The target was an AraC effector-binding domain-containing protein from Bacillaceae.

Target sequence: MQGQIVYKEGFSVVGVAQKRSKLNKRDEDIVKALWEQMEQNYSTIPHRKHDHIMTGICLPPFENDYFYITGVEVNDPTTIPKGMNVHTFPAYTYIQYEHKGTFESLHKTYEMIQKNWLSKSGHQAIPGPTLEIVDTSTHFNVDNDIVIKIHIPIKIGQ

Starting minibinder: DFFVELLYFLFYQFLEQGDLEGFRKQLRLDEAAYEEEVEKSDDEEVKKDAKFYLEVIDEFFELVKKLE

Here is the predicted structure of the unmutated complex.
């Protein structure tokens, strides 16, 4: 798959962060549950930049753990629902790939990105947030196929 | 601690981009949230945690100040 280059300015996400482990074989089920919970609750977040866009953010791992954030982009992060936090990120250039499949199959798409698509793109992955952007207007059931726009932070190749 | 680890991680993201003002913005948002919890929460455990996090946030403000 040929990736699309996307520049994204600094942004704020309101949502929940969770520390995850690469050693947990059920980690994808837990991520799926986080998305389902956010889909049920995101409408309580004021000042959403888009009405039907949810954003998952995977931060680079620290040892065997990594931070995972589910939430929505906001234009004004000053009013935050109880139990949620704001998370602010700097600008990055990303290469965007599309996942069409279940949450359970997402790891296969990441394997294809790392082993085939990104390595052949001429661009270099850099440390930074990986974005998983979902249009919730068509995603009421996390057990079915979904479309995820995966954003890998990169340095443009020559 | 989860909050402290997350703040260090975000700090390094902004530092690498040369955007410490973006990190100050994050610190100000966290500060406002925890100050509100100290003022308005009825739960003494929540207040205690919020006061600790405000101390951590102050330490990060001083760290950023030293780098400027």
């Amino acid at each position: 798959m040929q990736g699309q280059i996307v520049y994204k300015e600094g942004f704020s996400v309101v949502g929940v962060a969770q520390k995850r482990s690469k050693l947990n074989k059920r980690d994808e089920d837990i991520v799926k549950a986080l998305w389902e919970q956010m889909e049920q609750n995101y409408s309580t977040i004021p000042h959403r930049k888009h009405d039907h866009i949810m954003t998952g953010i995977c931060l680079p791992p620290f040892e065997n753990d990594y931070f995972y954030i589910t939430g929505v982009e906001v234009n004004d992060p000053t009013t935050i629902p109880k139990g949620m936090n704001v998370h602010t990120f700097p600008a990055y250039t990303y290469i965007q790939y599309e996942h069409k499949g279940t949450f359970e199959s997402l790891h296969k798409t990441y394997e294809m990105i790392q082993k085939n698509w990104l390595s052949k793109s001429g661009h270099q992955a850099i440390p930074g947030p990986t974005l998983e952007i979902v249009d919730t207007s068509t995603h009421f059931n996390v057990d079915n196929d979904i479309v995820i726009k995966i954003h890998i932070p990169i340095k443009i190749g020559q | 601690d989860f909050f402290v680890e997350l703040l260090y991680f975000l700090f390094y993201q902004f530092l690498e981009q040369g955007d410490l003002e973006g990190f100050r913005k994050q610190l100000r948002l966290d500060e406002a949230a925890y100050e509100e919890e100290v003022e308005k929460s009825d739960d003494e455990e929540v207040k205690k945690d919020a006061k600790f996090y405000l101390e951590v946030i102050d330490e990060f403000f001083e760290l950023v100040k030293k780098l400027e």

All structures and binding effects here, however plausible, were computed rather than measured.

## Mutant 1: p.Leu6Ile

The binder's Leu6, in helix 1, rested against target Phe67. Changing it to isoleucine was predicted to improve binding, and this became the working design. The binder shifted, and Ile6 reached target Leu59, Ile69 and His87 as well as Phe67. The branched side chain probably fitted this largely hydrophobic patch better, although contacts also changed elsewhere.

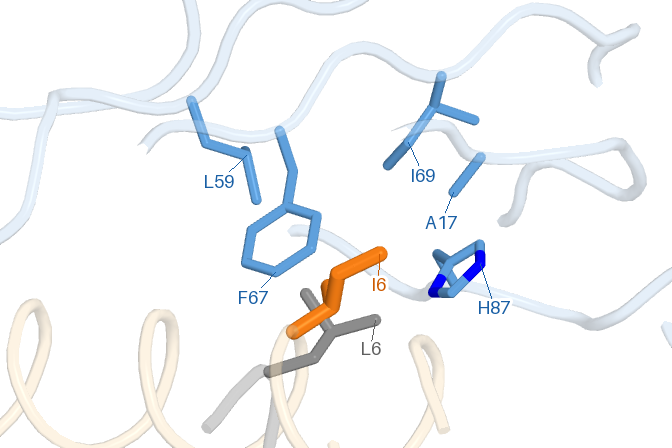
p.Leu6Ile near target Leu59, Phe67, Ile69 and His87, with the old side chain gray, the new one orange and target residues blue. Here and below, any dashes link polar atoms that lie close in one sampled model; a bond that most other predictions lack is treated as absent in the text.

## Mutant 2: p.Ile6Val/p.Phe9Met

In helix 1, Ile6 covered that patch and Phe9 lay against target Phe62 and Phe67. Predicted binding was essentially unchanged. Val6 lost target Ile69, while Met9 kept both aromatic partners and added Leu59, perhaps compensating.

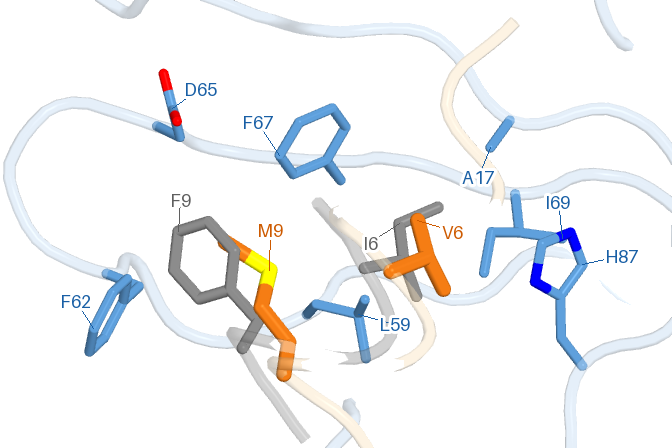
p.Ile6Val/p.Phe9Met beside target Leu59, Phe62, Phe67 and Ile69.

## Mutant 3: p.Ile6Asn/p.Phe9Ala

The same two binder residues, which shared target Phe67, became asparagine and alanine. Predicted binding was far weaker. No reliable pose emerged. Removing so much nonpolar surface probably undermined the interface, but neither mutation could be blamed alone.

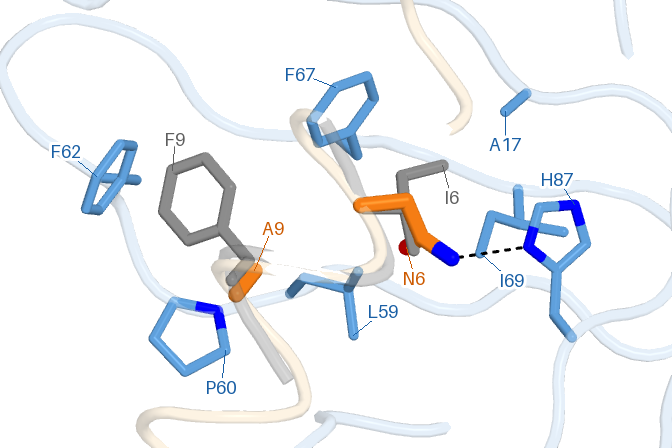
p.Ile6Asn/p.Phe9Ala with target Leu59, Phe62 and Phe67.

## Mutant 4: p.Lys48Ala

The binder's Lys48, in helix 3, had no lasting contact with the target. Trimming it left predicted binding about the same. Ala48 made none either, as expected for a position away from the interface.

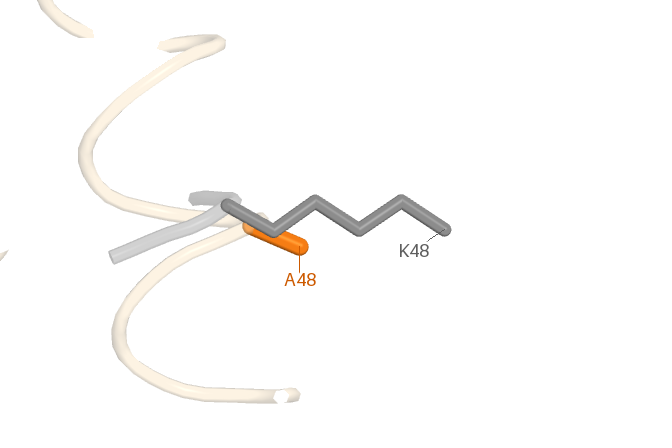
p.Lys48Ala, with no target residue close enough to draw.

## Mutant 5: p.Leu10Phe

Leu10, in the binder's helix 1, touched target Phe89. Phenylalanine here was predicted to impair binding. The ring added target Leu59 and Pro90, while binder Phe3 lost target Asn85. The extra contacts did not explain the decline, though the rigid ring may have fitted awkwardly.

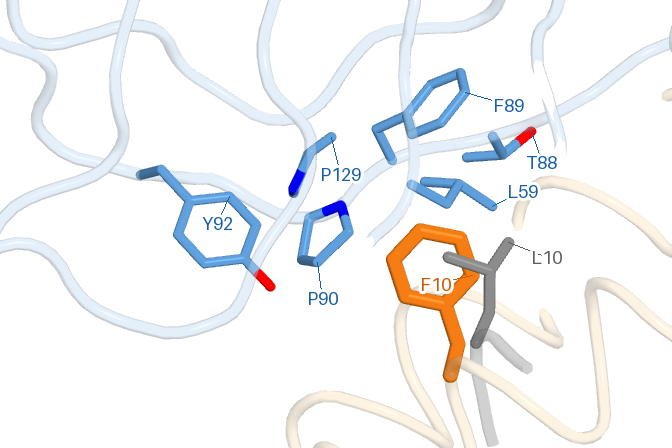
p.Leu10Phe among target Leu59, Phe89 and Pro90.

## Mutant 6: p.Glu36Thr

In helix 2, the binder's Glu36 leaned on target Thr78 and hydrogen-bonded to the side chain and backbone of Thr79. The mutation made little difference to predicted binding. Thr36 kept only the Thr78 contact. The lost bonds may have been worth little, or been offset by a new one between binder Gln17 and target Tyr92.

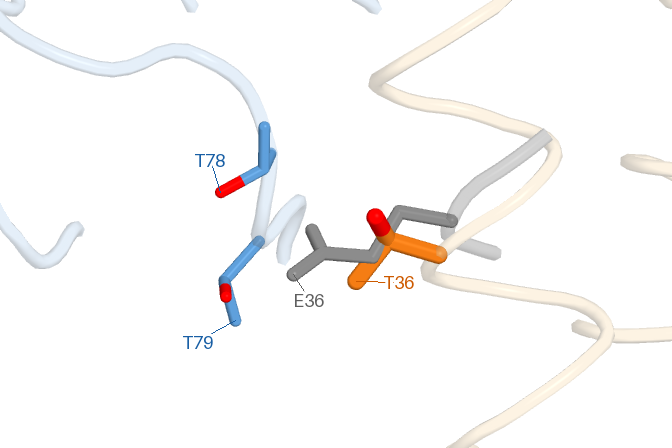
p.Glu36Thr beside target Thr78 and Thr79.

## Mutant 7: p.Glu5Arg/p.Ala32Val

The binder's Glu5 formed a salt bridge with target Lys19 and touched Phe67, while Ala32 in helix 2 only grazed target Thr78. Together, the mutations were predicted to impair binding. Arg5 kept Phe67 but lost the bridge, Val32 found no stable partner, and binder Ile6 slipped off Phe67. Placing a positive charge near a lysine was a plausible cause, though it was not tested alone.

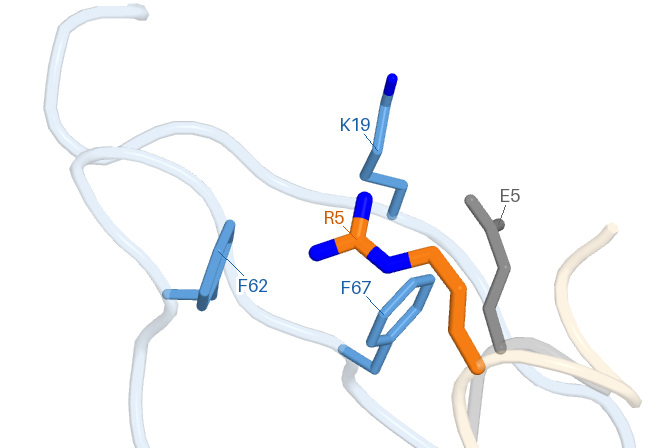
p.Glu5Arg near target Lys19, Phe62 and Phe67.

## Mutant 8: p.Phe2Leu/p.Phe9Tyr

The binder's Phe2 lay across target Ala17, Gln18, Lys19 and Phe67, and its Phe9 met target Phe62 and Phe67. Predicted binding held level. Leu2 kept the same partners, suggesting that a ring was unnecessary there, and Tyr9 moved to target Leu59 and Pro60.

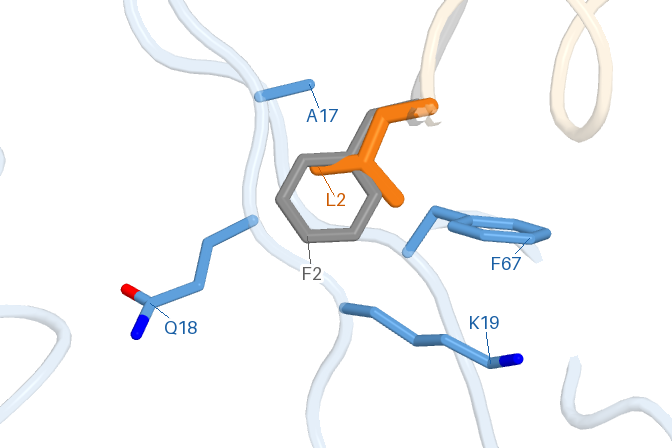
p.Phe2Leu against target Ala17, Gln18, Lys19 and Phe67.

## Mutant 9: p.Leu10Asp/p.Gln13Asn

Along helix 1, Leu10 contacted target Phe89, and Gln13 touched target Pro60 and Pro127. This mutant had weaker predicted binding. Neither replacement stayed in contact, probably because short, polar side chains reached these nonpolar residues poorly.

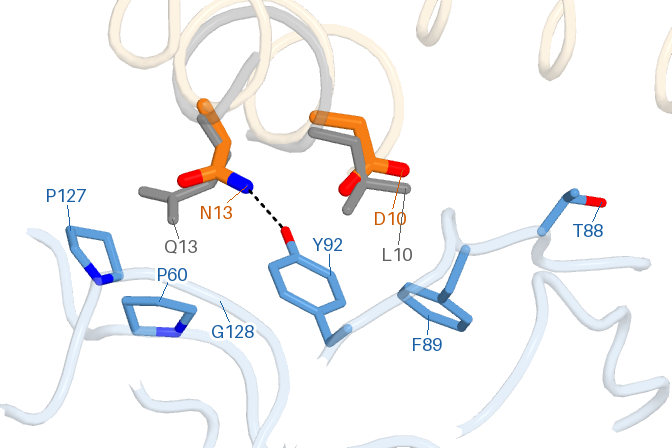
p.Leu10Asp/p.Gln13Asn near target Pro60, Phe89 and Pro127.

## Mutant 10: p.Ile6Phe/p.Phe9Tyr

The binder's Ile6 sat among target Leu59, Phe67, Ile69 and His87, with its Phe9 against target Phe62 and Phe67. Enlarging both was predicted to impair binding. The pose became uncertain. Because Tyr9 had been tolerated in mutant 8, crowding by Phe6 seemed the likelier cause.

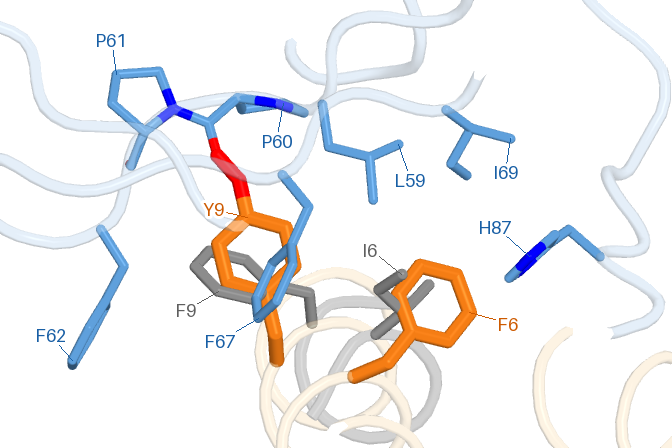
p.Ile6Phe/p.Phe9Tyr with target Leu59, Phe62, Phe67 and Ile69.

## Mutant 11: p.Ala33Gln

Ala33, in the binder's helix 2, touched target Pro77. With glutamine, predicted binding was much stronger, and this became the working design. Gln33 packed against target Ile80 and hydrogen-bonded to the Met84 backbone. The pose shifted: binder Gln13, Phe14 and Gln17 gained target Phe89, Thr88 and Tyr92, respectively, while Ile6 lost target Ile69. The longer side chain probably anchored helix 2 on a part of the loop beyond alanine's reach.

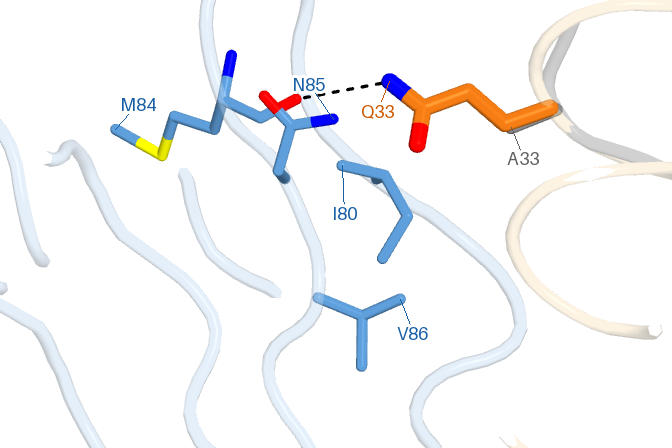
p.Ala33Gln near target Ile80 and Met84, with the old binder laid onto the new pose.

## Mutant 12: p.Leu29His

One helical turn away, the binder's Leu29 nestled against target Pro77, Thr78 and Val86. Histidine weakened predicted binding. His29 lost Thr78, and binder Gln33 lost target Ile80. A flat, polar ring probably suited this mostly nonpolar spot less well and disturbed its neighbor.

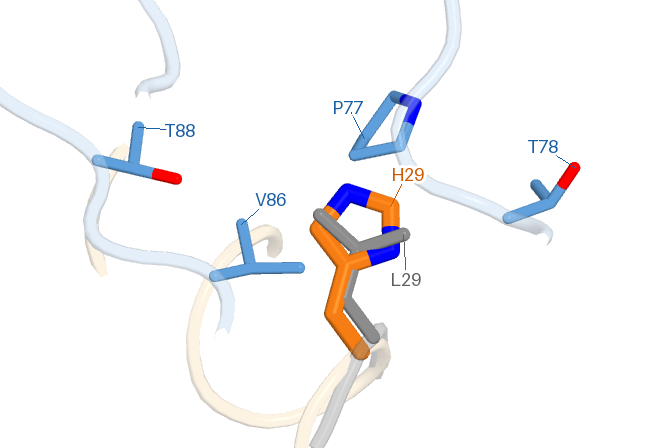
p.Leu29His beside target Pro77, Thr78 and Val86.

## Mutant 13: p.Phe2Leu/p.Phe9Tyr

This pair returned in the new working design, where Phe2 touched target Gln18, Lys19 and Phe67, and Phe9 touched target Leu59, Pro60 and Phe67. Again, predicted binding barely moved. Leu2 contacted target Ala17 and Phe67. Tyr9 kept phenylalanine's partners and hydrogen-bonded to the Pro60 backbone, perhaps merely replacing a bond to water.

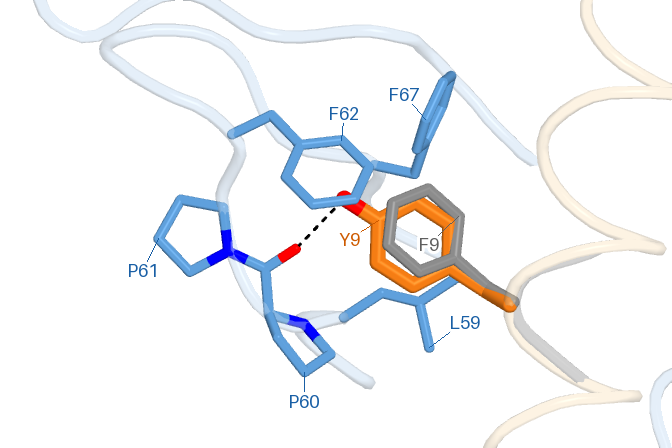
p.Phe9Tyr near target Leu59, Pro60 and Phe67.

## Mutant 14: p.Asp30Ser

The binder's Asp30, in helix 2, only brushed target Val86. Serine was predicted to have little effect on binding. It made no persistent contact, so the original one had probably contributed little.

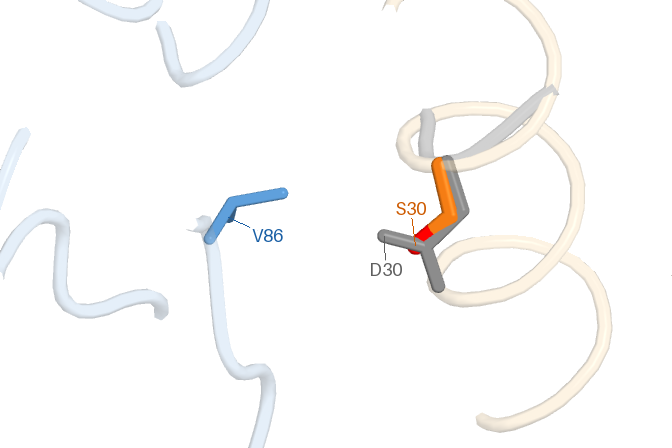
p.Asp30Ser near target Val86.

## Mutant 15: p.Gln33Phe/p.Tyr34Thr

The binder's Gln33 engaged target Ile80 and the Met84 backbone, and its Tyr34 hydrogen-bonded to target Asn85. Predicted binding remained comparable. Both hydrogen bonds disappeared and Thr34 lost contact, but Phe33 spread over target Thr78, Ile80 and Val86. Nonpolar packing may have made up the difference.

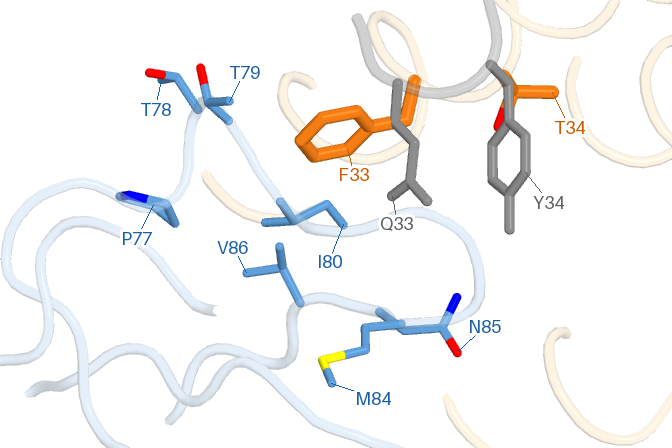
p.Gln33Phe/p.Tyr34Thr with target Thr78, Ile80, Met84, Asn85 and Val86.

## Mutant 16: p.Phe2Ala

At the start of helix 1, Phe2 covered target Gln18, Lys19 and Phe67. Cutting it back to alanine was predicted to impair binding. Only the Phe67 contact survived. Unlike leucine, alanine was apparently too small to cover this surface.

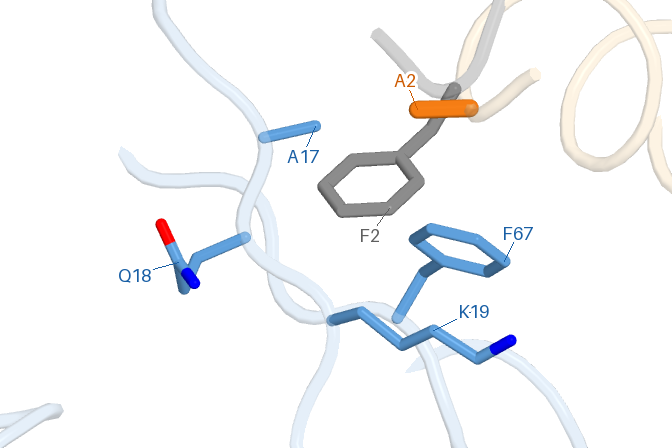
p.Phe2Ala facing target Gln18, Lys19 and Phe67.

## Mutant 17: p.Gln13Met/p.Phe14His

The binder's Gln13 and Phe14 both touched target Phe89 and Pro90, and Phe14 also met Thr88. The pair was predicted to improve binding and was carried into the working design. Met13 added target Pro60, Gly128 and Pro129, while His14 kept phenylalanine's contacts and hydrogen-bonded to the Thr88 backbone. Binder Phe9 and Asp19 also gained target Phe62 and Pro90, respectively. Flexible, nonpolar methionine plausibly suited the prolines, and histidine offered both a ring and a polar partner, but their contributions were not separated.

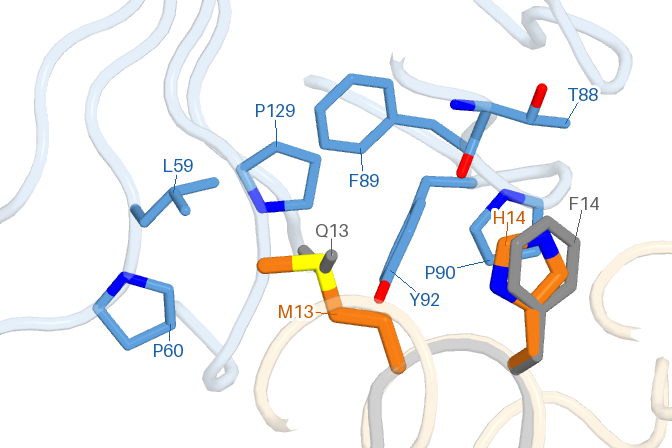
p.Gln13Met/p.Phe14His among target Pro60, Thr88, Phe89, Pro90 and Pro129.

## Mutant 18: p.Phe2Tyr/p.Leu10Lys

The binder's Phe2 rested on target Gln18, Lys19 and Phe67, and its Leu10 on target His87 and Phe89. No clear change in predicted binding followed. Tyr2 preserved its position's contacts. Lys10 left Phe89 but packed against His87 and hydrogen-bonded to it and to the Val86 backbone. Its long, flexible chain apparently reached polar partners that aspartate had not.

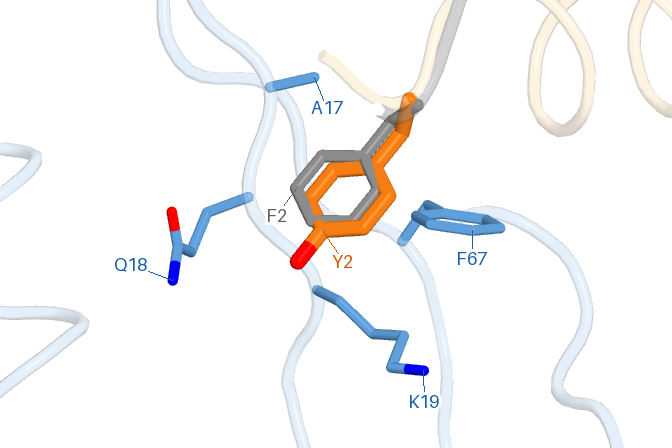
p.Phe2Tyr against target Gln18, Lys19 and Phe67.

## Mutant 19: p.Leu10Phe/p.Tyr34Gly

The binder's Leu10 lay against target His87 and Phe89, while its Tyr34 hydrogen-bonded to target Asn85. Predicted binding came out weaker. Phe10 added target Leu59, Ile69 and Thr88, but binder Phe9 lost target Leu59, and Met13 lost target Pro60 and Gly128. Gly34 made no stable contact. The ring, already unfavorable in mutant 5, may have displaced its neighbors, and glycine may have loosened helix 2.

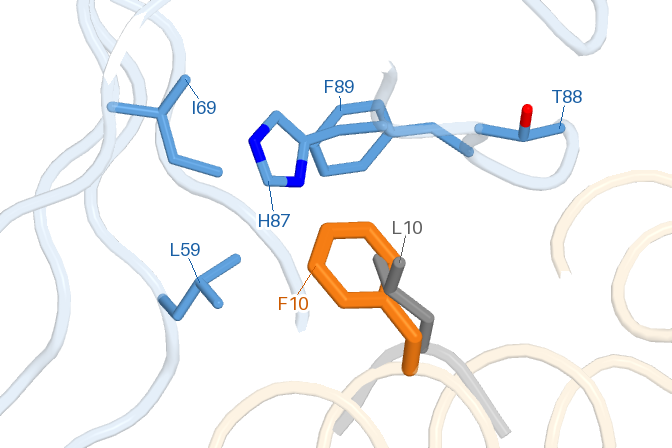
p.Leu10Phe among target Leu59, Ile69, His87, Thr88 and Phe89.

## What the predictions favored

The best design was mutant 17, carrying p.Leu6Ile/p.Gln13Met/p.Phe14His/p.Ala33Gln, with far stronger predicted binding than the starting binder.

Final sequence: DFFVEILYFLFYMHLEQGDLEGFRKQLRLDEAQYEEEVEKSDDEEVKKDAKFYLEVIDEFFELVKKLE

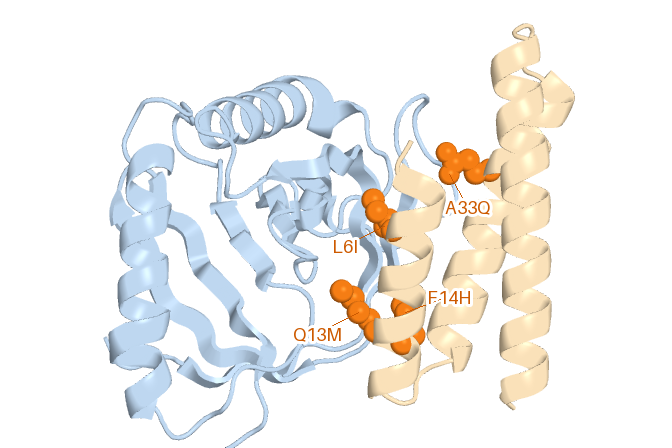
The final complex, with the target pale blue, the binder pale orange and side chains that differ from the start as orange spheres.

The predictions favored a largely hydrophobic face on helix 1 against target Leu59, Pro60, Phe67, Phe89 and Pro90. Binder position 2 needed bulk, with phenylalanine, leucine or tyrosine serving. Position 6 did best with isoleucine, and position 9 accepted aromatics or methionine. Position 10 suited leucine or lysine, while methionine at 13 and histidine at 14 worked as a pair.

On helix 2, the predictions favored leucine at 29 and a side chain at 33 long enough to reach target Ile80, preferably glutamine, which also bonded to the Met84 backbone. Binder Gln26, never varied, hydrogen-bonded to target Val86 and Thr88. Positions 30, 36 and 48 tolerated smaller residues.

The changes to avoid were alanine at 2, phenylalanine at 10 and histidine at 29. Less certainly, since they came only in pairs, the predictions also disfavored arginine at 5, asparagine or phenylalanine at 6, alanine at 9, short polar residues at 10 and 13, and glycine at 34.